# Editing a minibinder against UBC9

Our target was the SUMO-conjugating enzyme UBC9 from flowering plants (Mesangiospermae).

Target sequence: MSGGIARGRLAEERKAWRKNHPHGFVAKPETGPDGSVNLMVWHCTIPGKAGVSPLLQTSSQKAVLEFCTDWEGGNFPLAVYFSEDYPSKPPKCKFPQGFFHPNVYPSGTVCLSILNEDSGWRPAITVKQILVGIQDLLDQPNPADPAQTDGYQLFIQENAEYRRRVRQQAKQYPPIV

Starting binder: QKKFSREEVEKVLELIYEIVGKKSIAKGLYYVIKFLKENGYDDLDEIDEYIMMFQRIMRRKRQ

In silico complex, binder last:
């Protein structure tokens, strides 16, 4: 019963994703060597948000532009692991091991309230919303939920160096040709 | 080095929070990770779980 609910929901979300999804995002269920589809694991790409020119913004938007520009150009791989209890339980979302961000654990696991069944997870939350939420998290670290020392320390105490490390990482994940 | 029980690790993490983490979250987290690595914890998923435990300790003691 529960395994059927998870796969049924994920099949619907895959169909919706194929029909319409945000520009630059990739989300594909894993395929086995025999071509079989495993709906319980998705390989995604999270694009860094593009910066907005100061000429297109009010003066209050300067800080947001700087965050978007630092992640811009990056195409960050994200593996999404669903349990048989999905959508009652959130998936586990992983960037590559050692990914630099204040709210990413050493293994690459993303710390975000909508991915935590004890706080912000709700069954109505879709994969699309998760991926967009993770993109937003890149630009808006949560200082209340430190998940790694390097990213958190630099974000809080040495913001210029933090931004440089973000730009350096974005260059390591260019668009796929 | 042999691993500690979950309860023993939790007590160490609480102590790290009280001594260091209250004044500096960054230093607290540094010592949590240092403690785990020095005592033979090299499975990153296990380290994630103990960082999550430290986050819960922080929230409980800070509100």
């Amino acid at each position: 019963m529960s395994g059927g609910i998870a796969r049924g929901r994920l099949a619907e979300e895959r169909k919706a994703w194929r029909k319409n999804h945000p520009h630059g995002f990739v989300a594909k269920p894993e395929t086995g060597p025999d071509g079989s589809v495993n709906l319980m694991v998705w390989h995604c790409t999270i694009p860094g948000k593009a910066g907005v020119s100061p000429l297109l913004q009010t003066s209050s938007q300067k800080a947001v532009l700087e965050f978007c520009t630092d992640w811009e150009g990056g195409n960050f791989p994200l593996a999404v692991y669903f349990s048989e209890d999905y959508p009652s339980k959130p998936p586990k979302c992983k960037f590559p091991q050692g990914f630099f961000h204040p709210n990413v654990y050493p293994s690459g696991t993303v710390c975000l309230s909508i991915l935590n069944e004890d706080s912000g997870w709700r069954p109505a939350i879709t994969v699309k919303q998760i991926l967009v939420g993770i993109q937003d998290l890149l630009d808006q670290p949560n200082p209340a939920d430190p998940a790694q020392t390097d990213g958190y320390q630099l974000f809080i105490q040495e913001n210029a160096e933090y931004r440089r490390r973000v730009r350096q990482q974005a260059k390591q994940y260019p668009p796929i040709v | 080095q042999k691993k500690f029980s979950r309860e023993e690790v939790e007590k160490v993490l609480e102590l790290i929070y009280e001594i260091v983490g209250k004044k500096s979250i960054a230093k607290g987290l540094y010592y949590v990770i240092k403690f785990l690595k020095e005592n033979g914890y090299d499975d990153l998923d296990e380290i994630d779980e103990y960082i999550m435990m430290f986050q819960r300790i922080m929230r409980r003691k800070r509100q």

Every structure and outcome here was computed, with no affinity measurements behind them.

## Around the target's P146

The first mutant carried I25L, in the binder's second helix, where isoleucine rested against the target's P146 and Y152. The edit was predicted to be helpful, and this became the baseline, our best design so far. Leucine kept both partners, so perhaps its different branching suited those rings, or the helix itself, better.

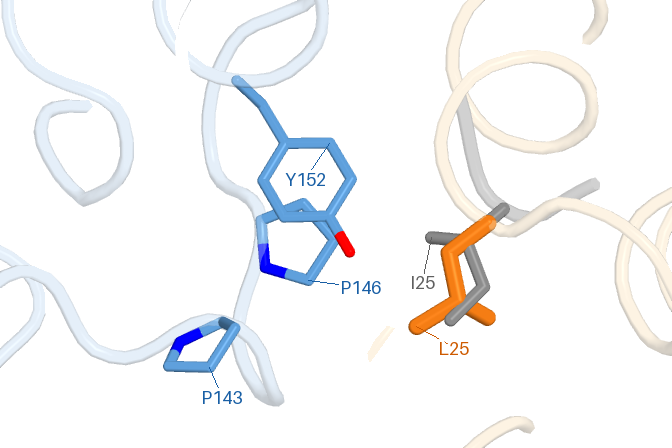
I25L beside target P143, P146 and Y152, with the old side chain gray, the new one orange and target residues blue. The close-ups each come from a single predicted structure, whose polar contacts are dashed; some don't hold up in repeat predictions, and the text doesn't count them.

Next came L25M, L29Y and M58V together. All three old residues touched the target's P146, and L29, also in helix 2, reached its Q148 and T149. The predicted effect was strongly negative. No reliable bound arrangement emerged; reshaping so much of one hydrophobic patch may have spoiled its fit.

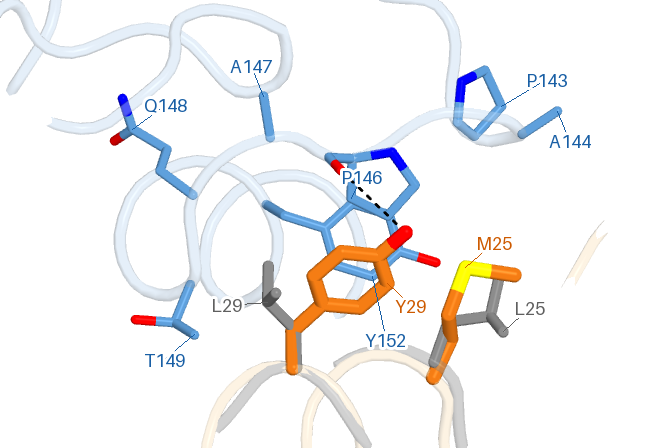
L25M and L29Y near target P146, Q148, T149 and Y152.

Another mutant combined L29E, M58S and R59E, replacing two hydrophobic neighbors of target P146 and a helix 3 arginine paired with target D145. This was predicted to be very harmful. The binder's placement was uncertain, though lost hydrophobic contact and repulsion from D145 were both plausible causes.

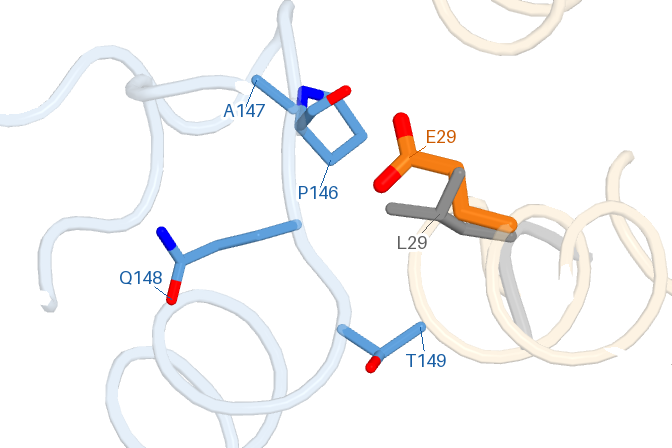
L29E, overlaid on the baseline's pose, with target P146, A147, Q148 and T149.

## Along helix 3 and beyond the contact face

L44E changed a helix 3 leucine that lay against the target's Q97, P106 and S107. The predicted effect was large and negative. Glutamate still reached Q97 and S107, though not P106. The likely cost was putting a charge where the interface partly shielded it from water.

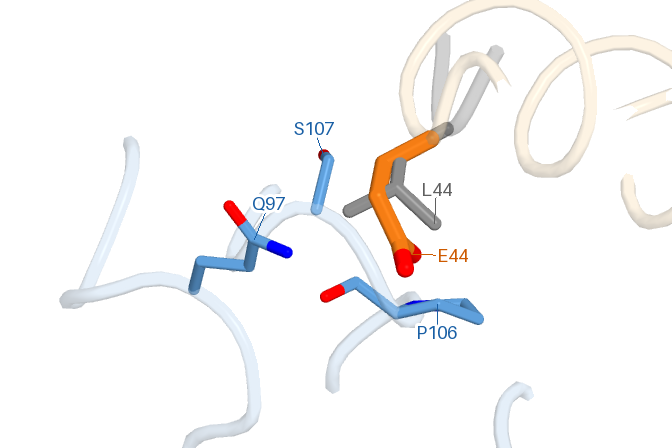
L44E with target Q97, P106 and S107.

Toward the other end of that helix, M58I replaced a methionine touching target P146. It was predicted to be helpful and joined the baseline. Isoleucine held the same contact, while binder A26 regained its starting contact with target Q153. A less flexible side chain may have seated this patch more snugly.

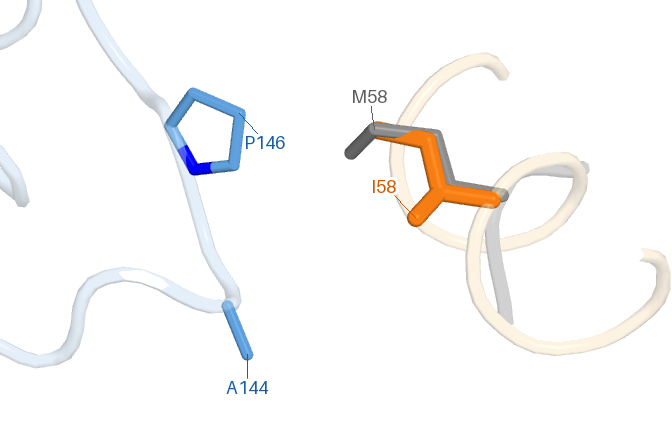
M58I with target A144 and P146.

Next door, R59K altered the arginine that formed a salt bridge with target D145. Here the predicted effect was negative. Lysine kept the charge but only grazed the aspartate, suggesting that arginine's reach and broad charged tip mattered.

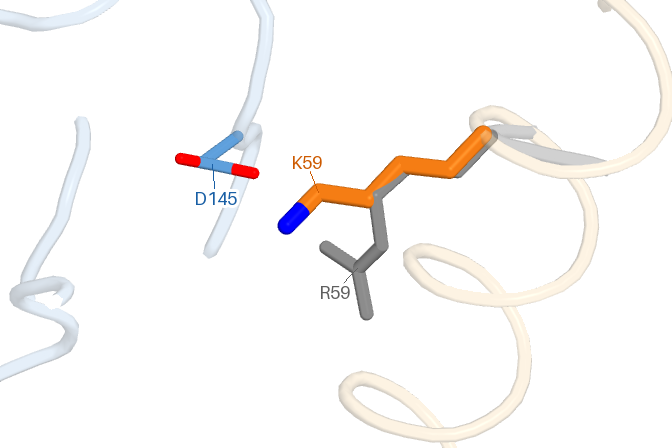
R59K with target D145.

Then came I19K, D45E and E49D. Binder D45 paired with target K94, whereas I19 in helix 1 and E49 in helix 3 had no lasting target partner. The combination was predicted to be very harmful. Yet E45 bridged to both K92 and K94 of the target, so the contacts did not explain the result. Possibly a lysine in place of hydrophobic I19 disturbed the binder's fold.

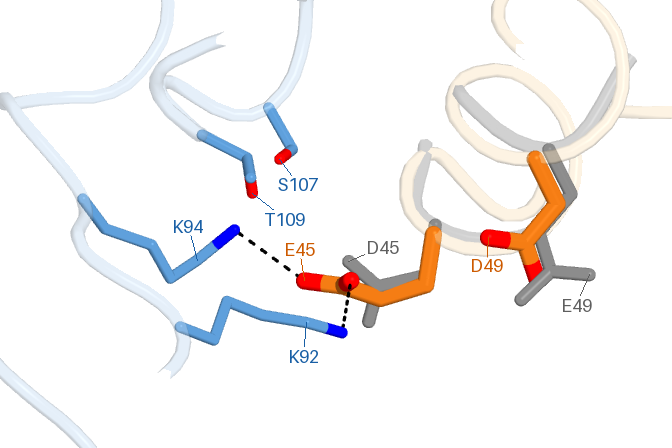
D45E and E49D with target K92, K94, S107 and T109.

D42S changed a binder loop residue with no regular hold on the target. It was predicted to be harmless, though without benefit, and was not kept. Serine found no partner either, which probably explained the indifference.

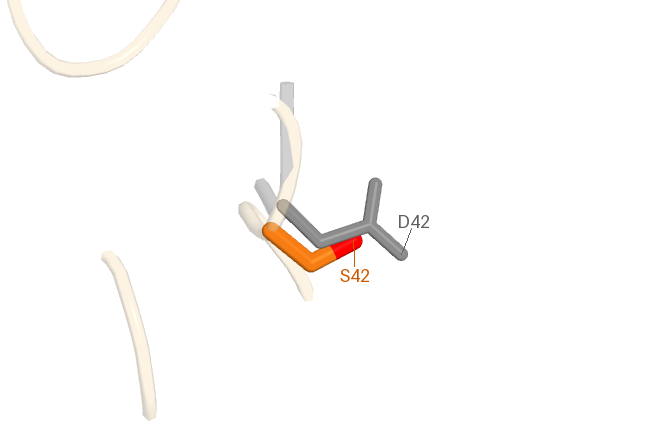
D42S, with no target residue near enough to draw.

The following mutant carried F4K, Y31E and D45E. Neither F4, in a loop, nor Y31, in helix 2, consistently met the target, while D45 had its bridge to target K94. The predicted effect was positive, and all three edits entered the baseline. K4 and E31 stayed out of the interface, and the longer E45 again reached target K92 and K94. That double bridge may have helped, but we had also seen it in a much poorer mutant, and no edit here was tested alone.

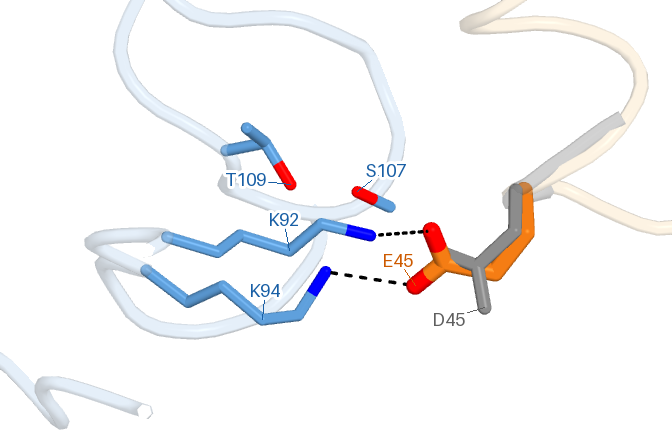
D45E with target K92, K94, S107 and T109.

Y30N, L44I and D48H arrived together. Y30 had only brushed target T149, and L44 had met target Q97, P106 and S107. D48 had leaned on target Y105 and hydrogen-bonded to the side chain and backbone of S107. The mutant was predicted to be severely harmful. It could not be placed with confidence, leaving the loss of aspartate's hydrogen bonds as one possible cause.

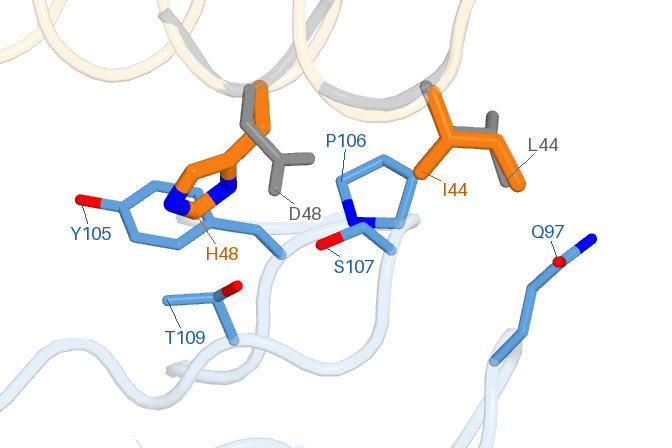
L44I and D48H, overlaid on the baseline's pose, with target Q97, Y105, P106 and S107.

## The face of helix 2

What about a ring at position 29? L29F replaced a leucine lying along the target's P146, A147, Q148 and T149. The edit was predicted to be harmful. Phenylalanine kept those neighbors, but binder L25 picked up target A144 and binder A26 lost target Q153, as though the extra bulk had nudged the helix.

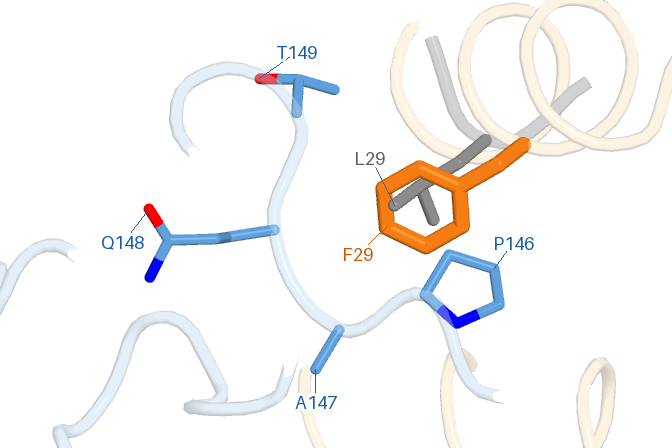
L29F with target P146, A147, Q148 and T149.

L25F made the same exchange a turn earlier, at the leucine touching target P146 and Y152. This time the predicted effect was strongly negative. The ring retained both partners, and binder D48 gained packing with target S107 and a hydrogen bond to T109. Binder I58, however, lost target P146, so the ring may have crowded it off their shared proline.

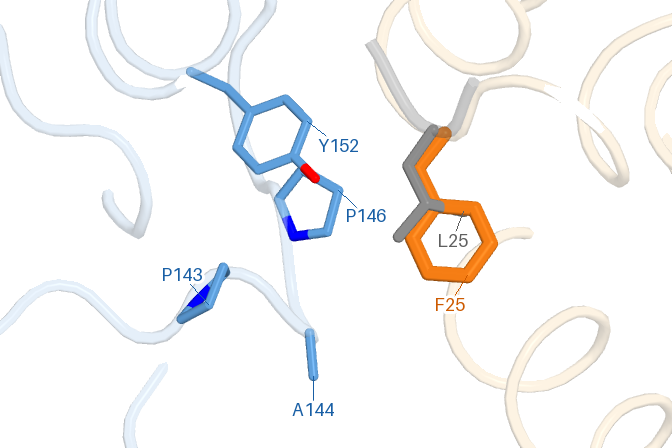
L25F with target P143, A144, P146 and Y152.

## Around the target's Y105

Back in helix 3, M52F replaced a methionine resting on target Y105. Its predicted effect was neutral, and the baseline stood. Phenylalanine met target N116 instead, perhaps trading one contact for another of similar worth.

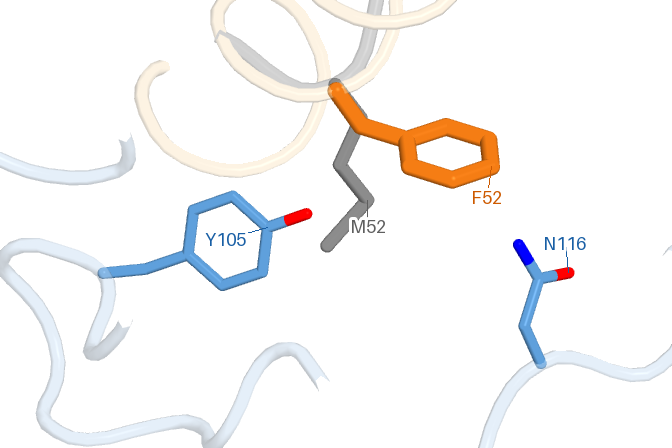
M52F with target Y105 and N116.

F54Y added a hydroxyl to a helix 3 ring that had no persistent target contact. It was predicted to be harmless and, offering no gain, was left behind. Tyrosine also stayed clear of the target, so the hydroxyl presumably had little to contribute.

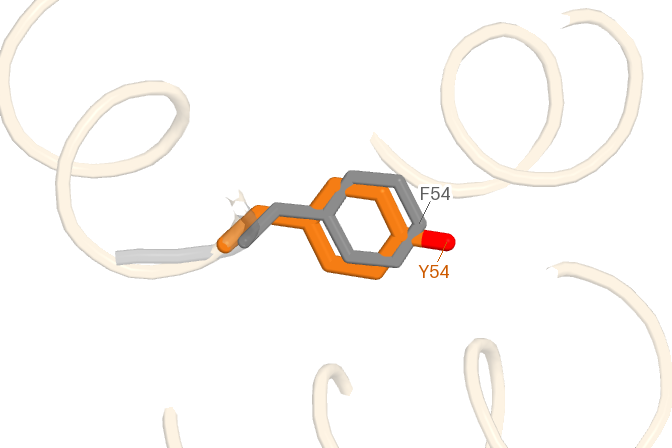
F54Y, with no target residue close enough to show.

Q55Y changed a glutamine that linked two target loops, lying against Y105 and hydrogen-bonding to both Y105 and the P146 backbone. The edit was predicted to be very harmful. Tyrosine kept the backbone bond and pressed against P146, but let go of Y105. Binder L25, A26 and I51 also lost target Y152, Q153 and A147, respectively, although binder D48 gained packing with S107. The ring was probably too large for glutamine's bridging role.

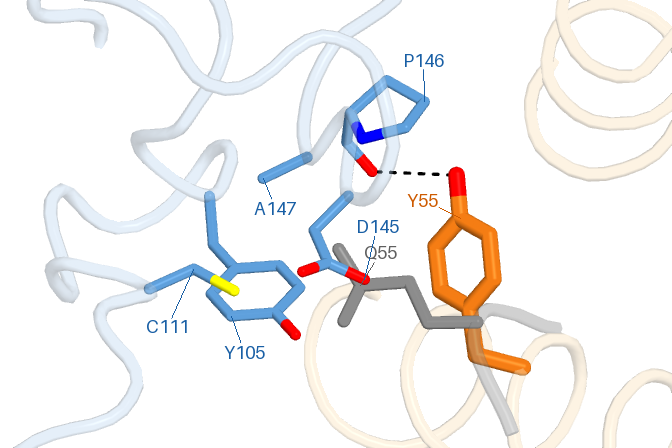
Q55Y with target Y105, C111, D145, P146 and A147.

The next mutant combined D48I, M52I and R59Y. D48 and M52 had both touched target Y105, D48 had bonded to target S107, and R59 had paired with target D145. The predicted effect was heavily negative. There was no trustworthy complex to inspect, but removing two polar anchors at once seemed a likely reason.

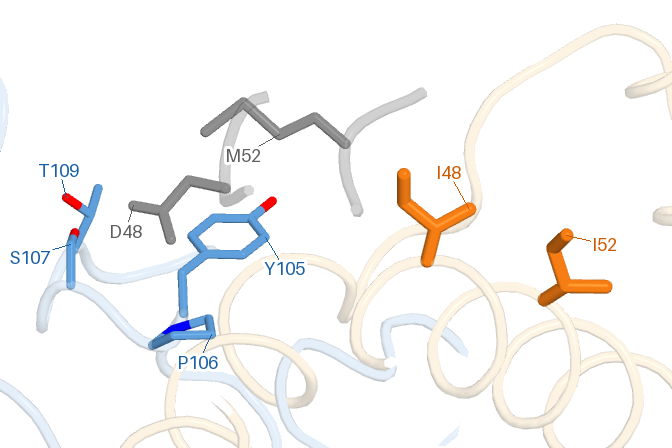
D48I and M52I, overlaid on the baseline's pose, with target Y105, P106, S107 and T109.

## The target's S107 loop and its surroundings

L44V shortened the leucine beside the target's Q97, P106 and S107. It was predicted to be harmless, about level with the baseline, which kept leucine. Valine held Q97 and S107 and lost P106, just as glutamate had. That comparison suggested that glutamate's charge, more than the missing proline contact, had been the trouble.

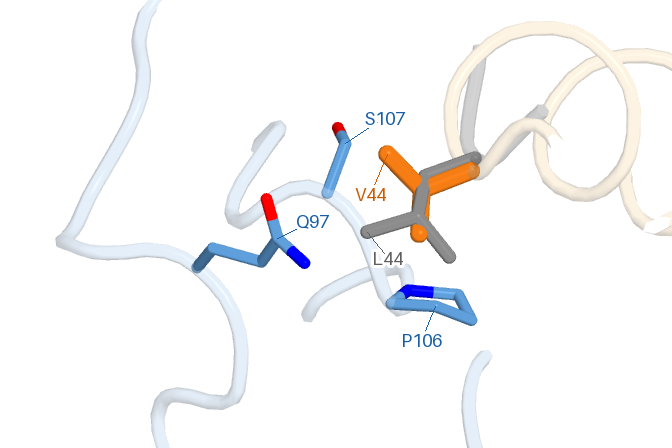
L44V with target Q97, P106 and S107.

L29D, E45Y and D48G reached across the interface. They replaced the leucine along target P146 to T149, the glutamate paired with target K92 and K94, and the aspartate bonded to target S107. Together they were predicted to be very harmful. No dependable binding geometry came out. A charge in the hydrophobic patch, lost polar bonds and a helix-loosening glycine could each have contributed.

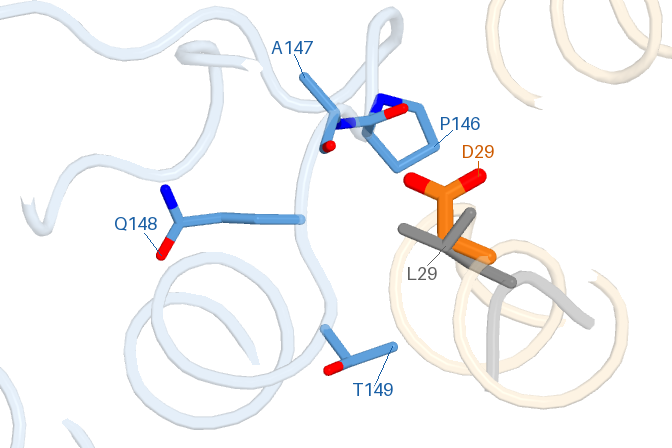
L29D, overlaid on the baseline's pose, with target P146, A147, Q148 and T149.

Another mutant carried S24N, L44P and D48A. Loop residue S24 had skimmed target Q157, L44 had met target Q97, P106 and S107, and D48 had engaged target Y105 and S107. The predicted effect was sharply negative, and the binder's position was again unresolved. Proline may have distorted helix 3, and alanine could not supply aspartate's hydrogen bonds, but we could not separate those effects.

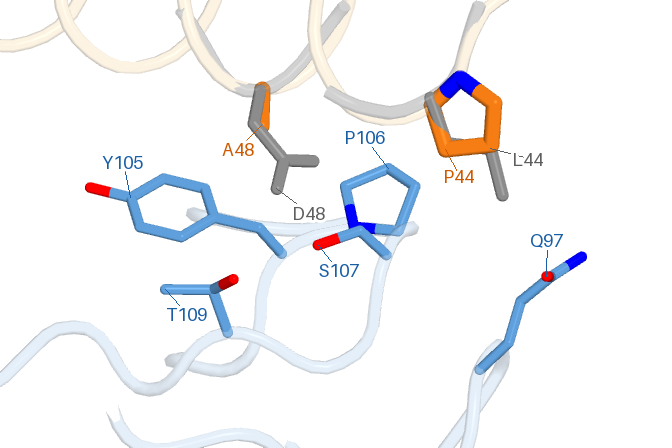
D48A and L44P, overlaid on the baseline's pose, with target Q97, Y105, P106 and S107.

## The whole interface

The best design carried F4K, I25L, Y31E, D45E and M58I. It was predicted to be far better than the starting binder, with a confidently modelled interface.

Final binder: QKKKSREEVEKVLELIYEIVGKKSLAKGLYEVIKFLKENGYDDLEEIDEYIMMFQRIIRRKRQ

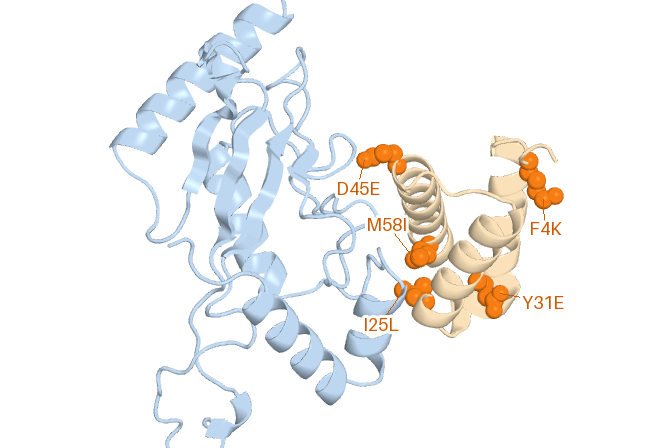
The final complex, with the target pale blue, the binder pale orange and side chains that differ from the start as orange spheres.

So what did this target want? The predictions favored medium-sized hydrophobic side chains around its P146: leucine at binder positions 25 and 29, and isoleucine at 58. Binder A26, I33 and I51 extended that surface, though they were never varied. Phenylalanine was disfavored at 29 and especially at 25.

Along helix 3, the predictions favored glutamine at 55, linking target Y105 to the P146 backbone, and arginine over lysine at 59, facing target D145. The best design also had glutamate at 45 for the target's two lysines and aspartate at 48 for its S107. Every mutant lacking D48 fared far worse, although each carried other edits too. Position 44 accepted leucine or valine, and positions 42, 52 and 54 tolerated their single edits.

The changes to avoid, by these predictions, were an acid at binder position 44, bulky rings crowding target P146, and the removal of several interface anchors at once.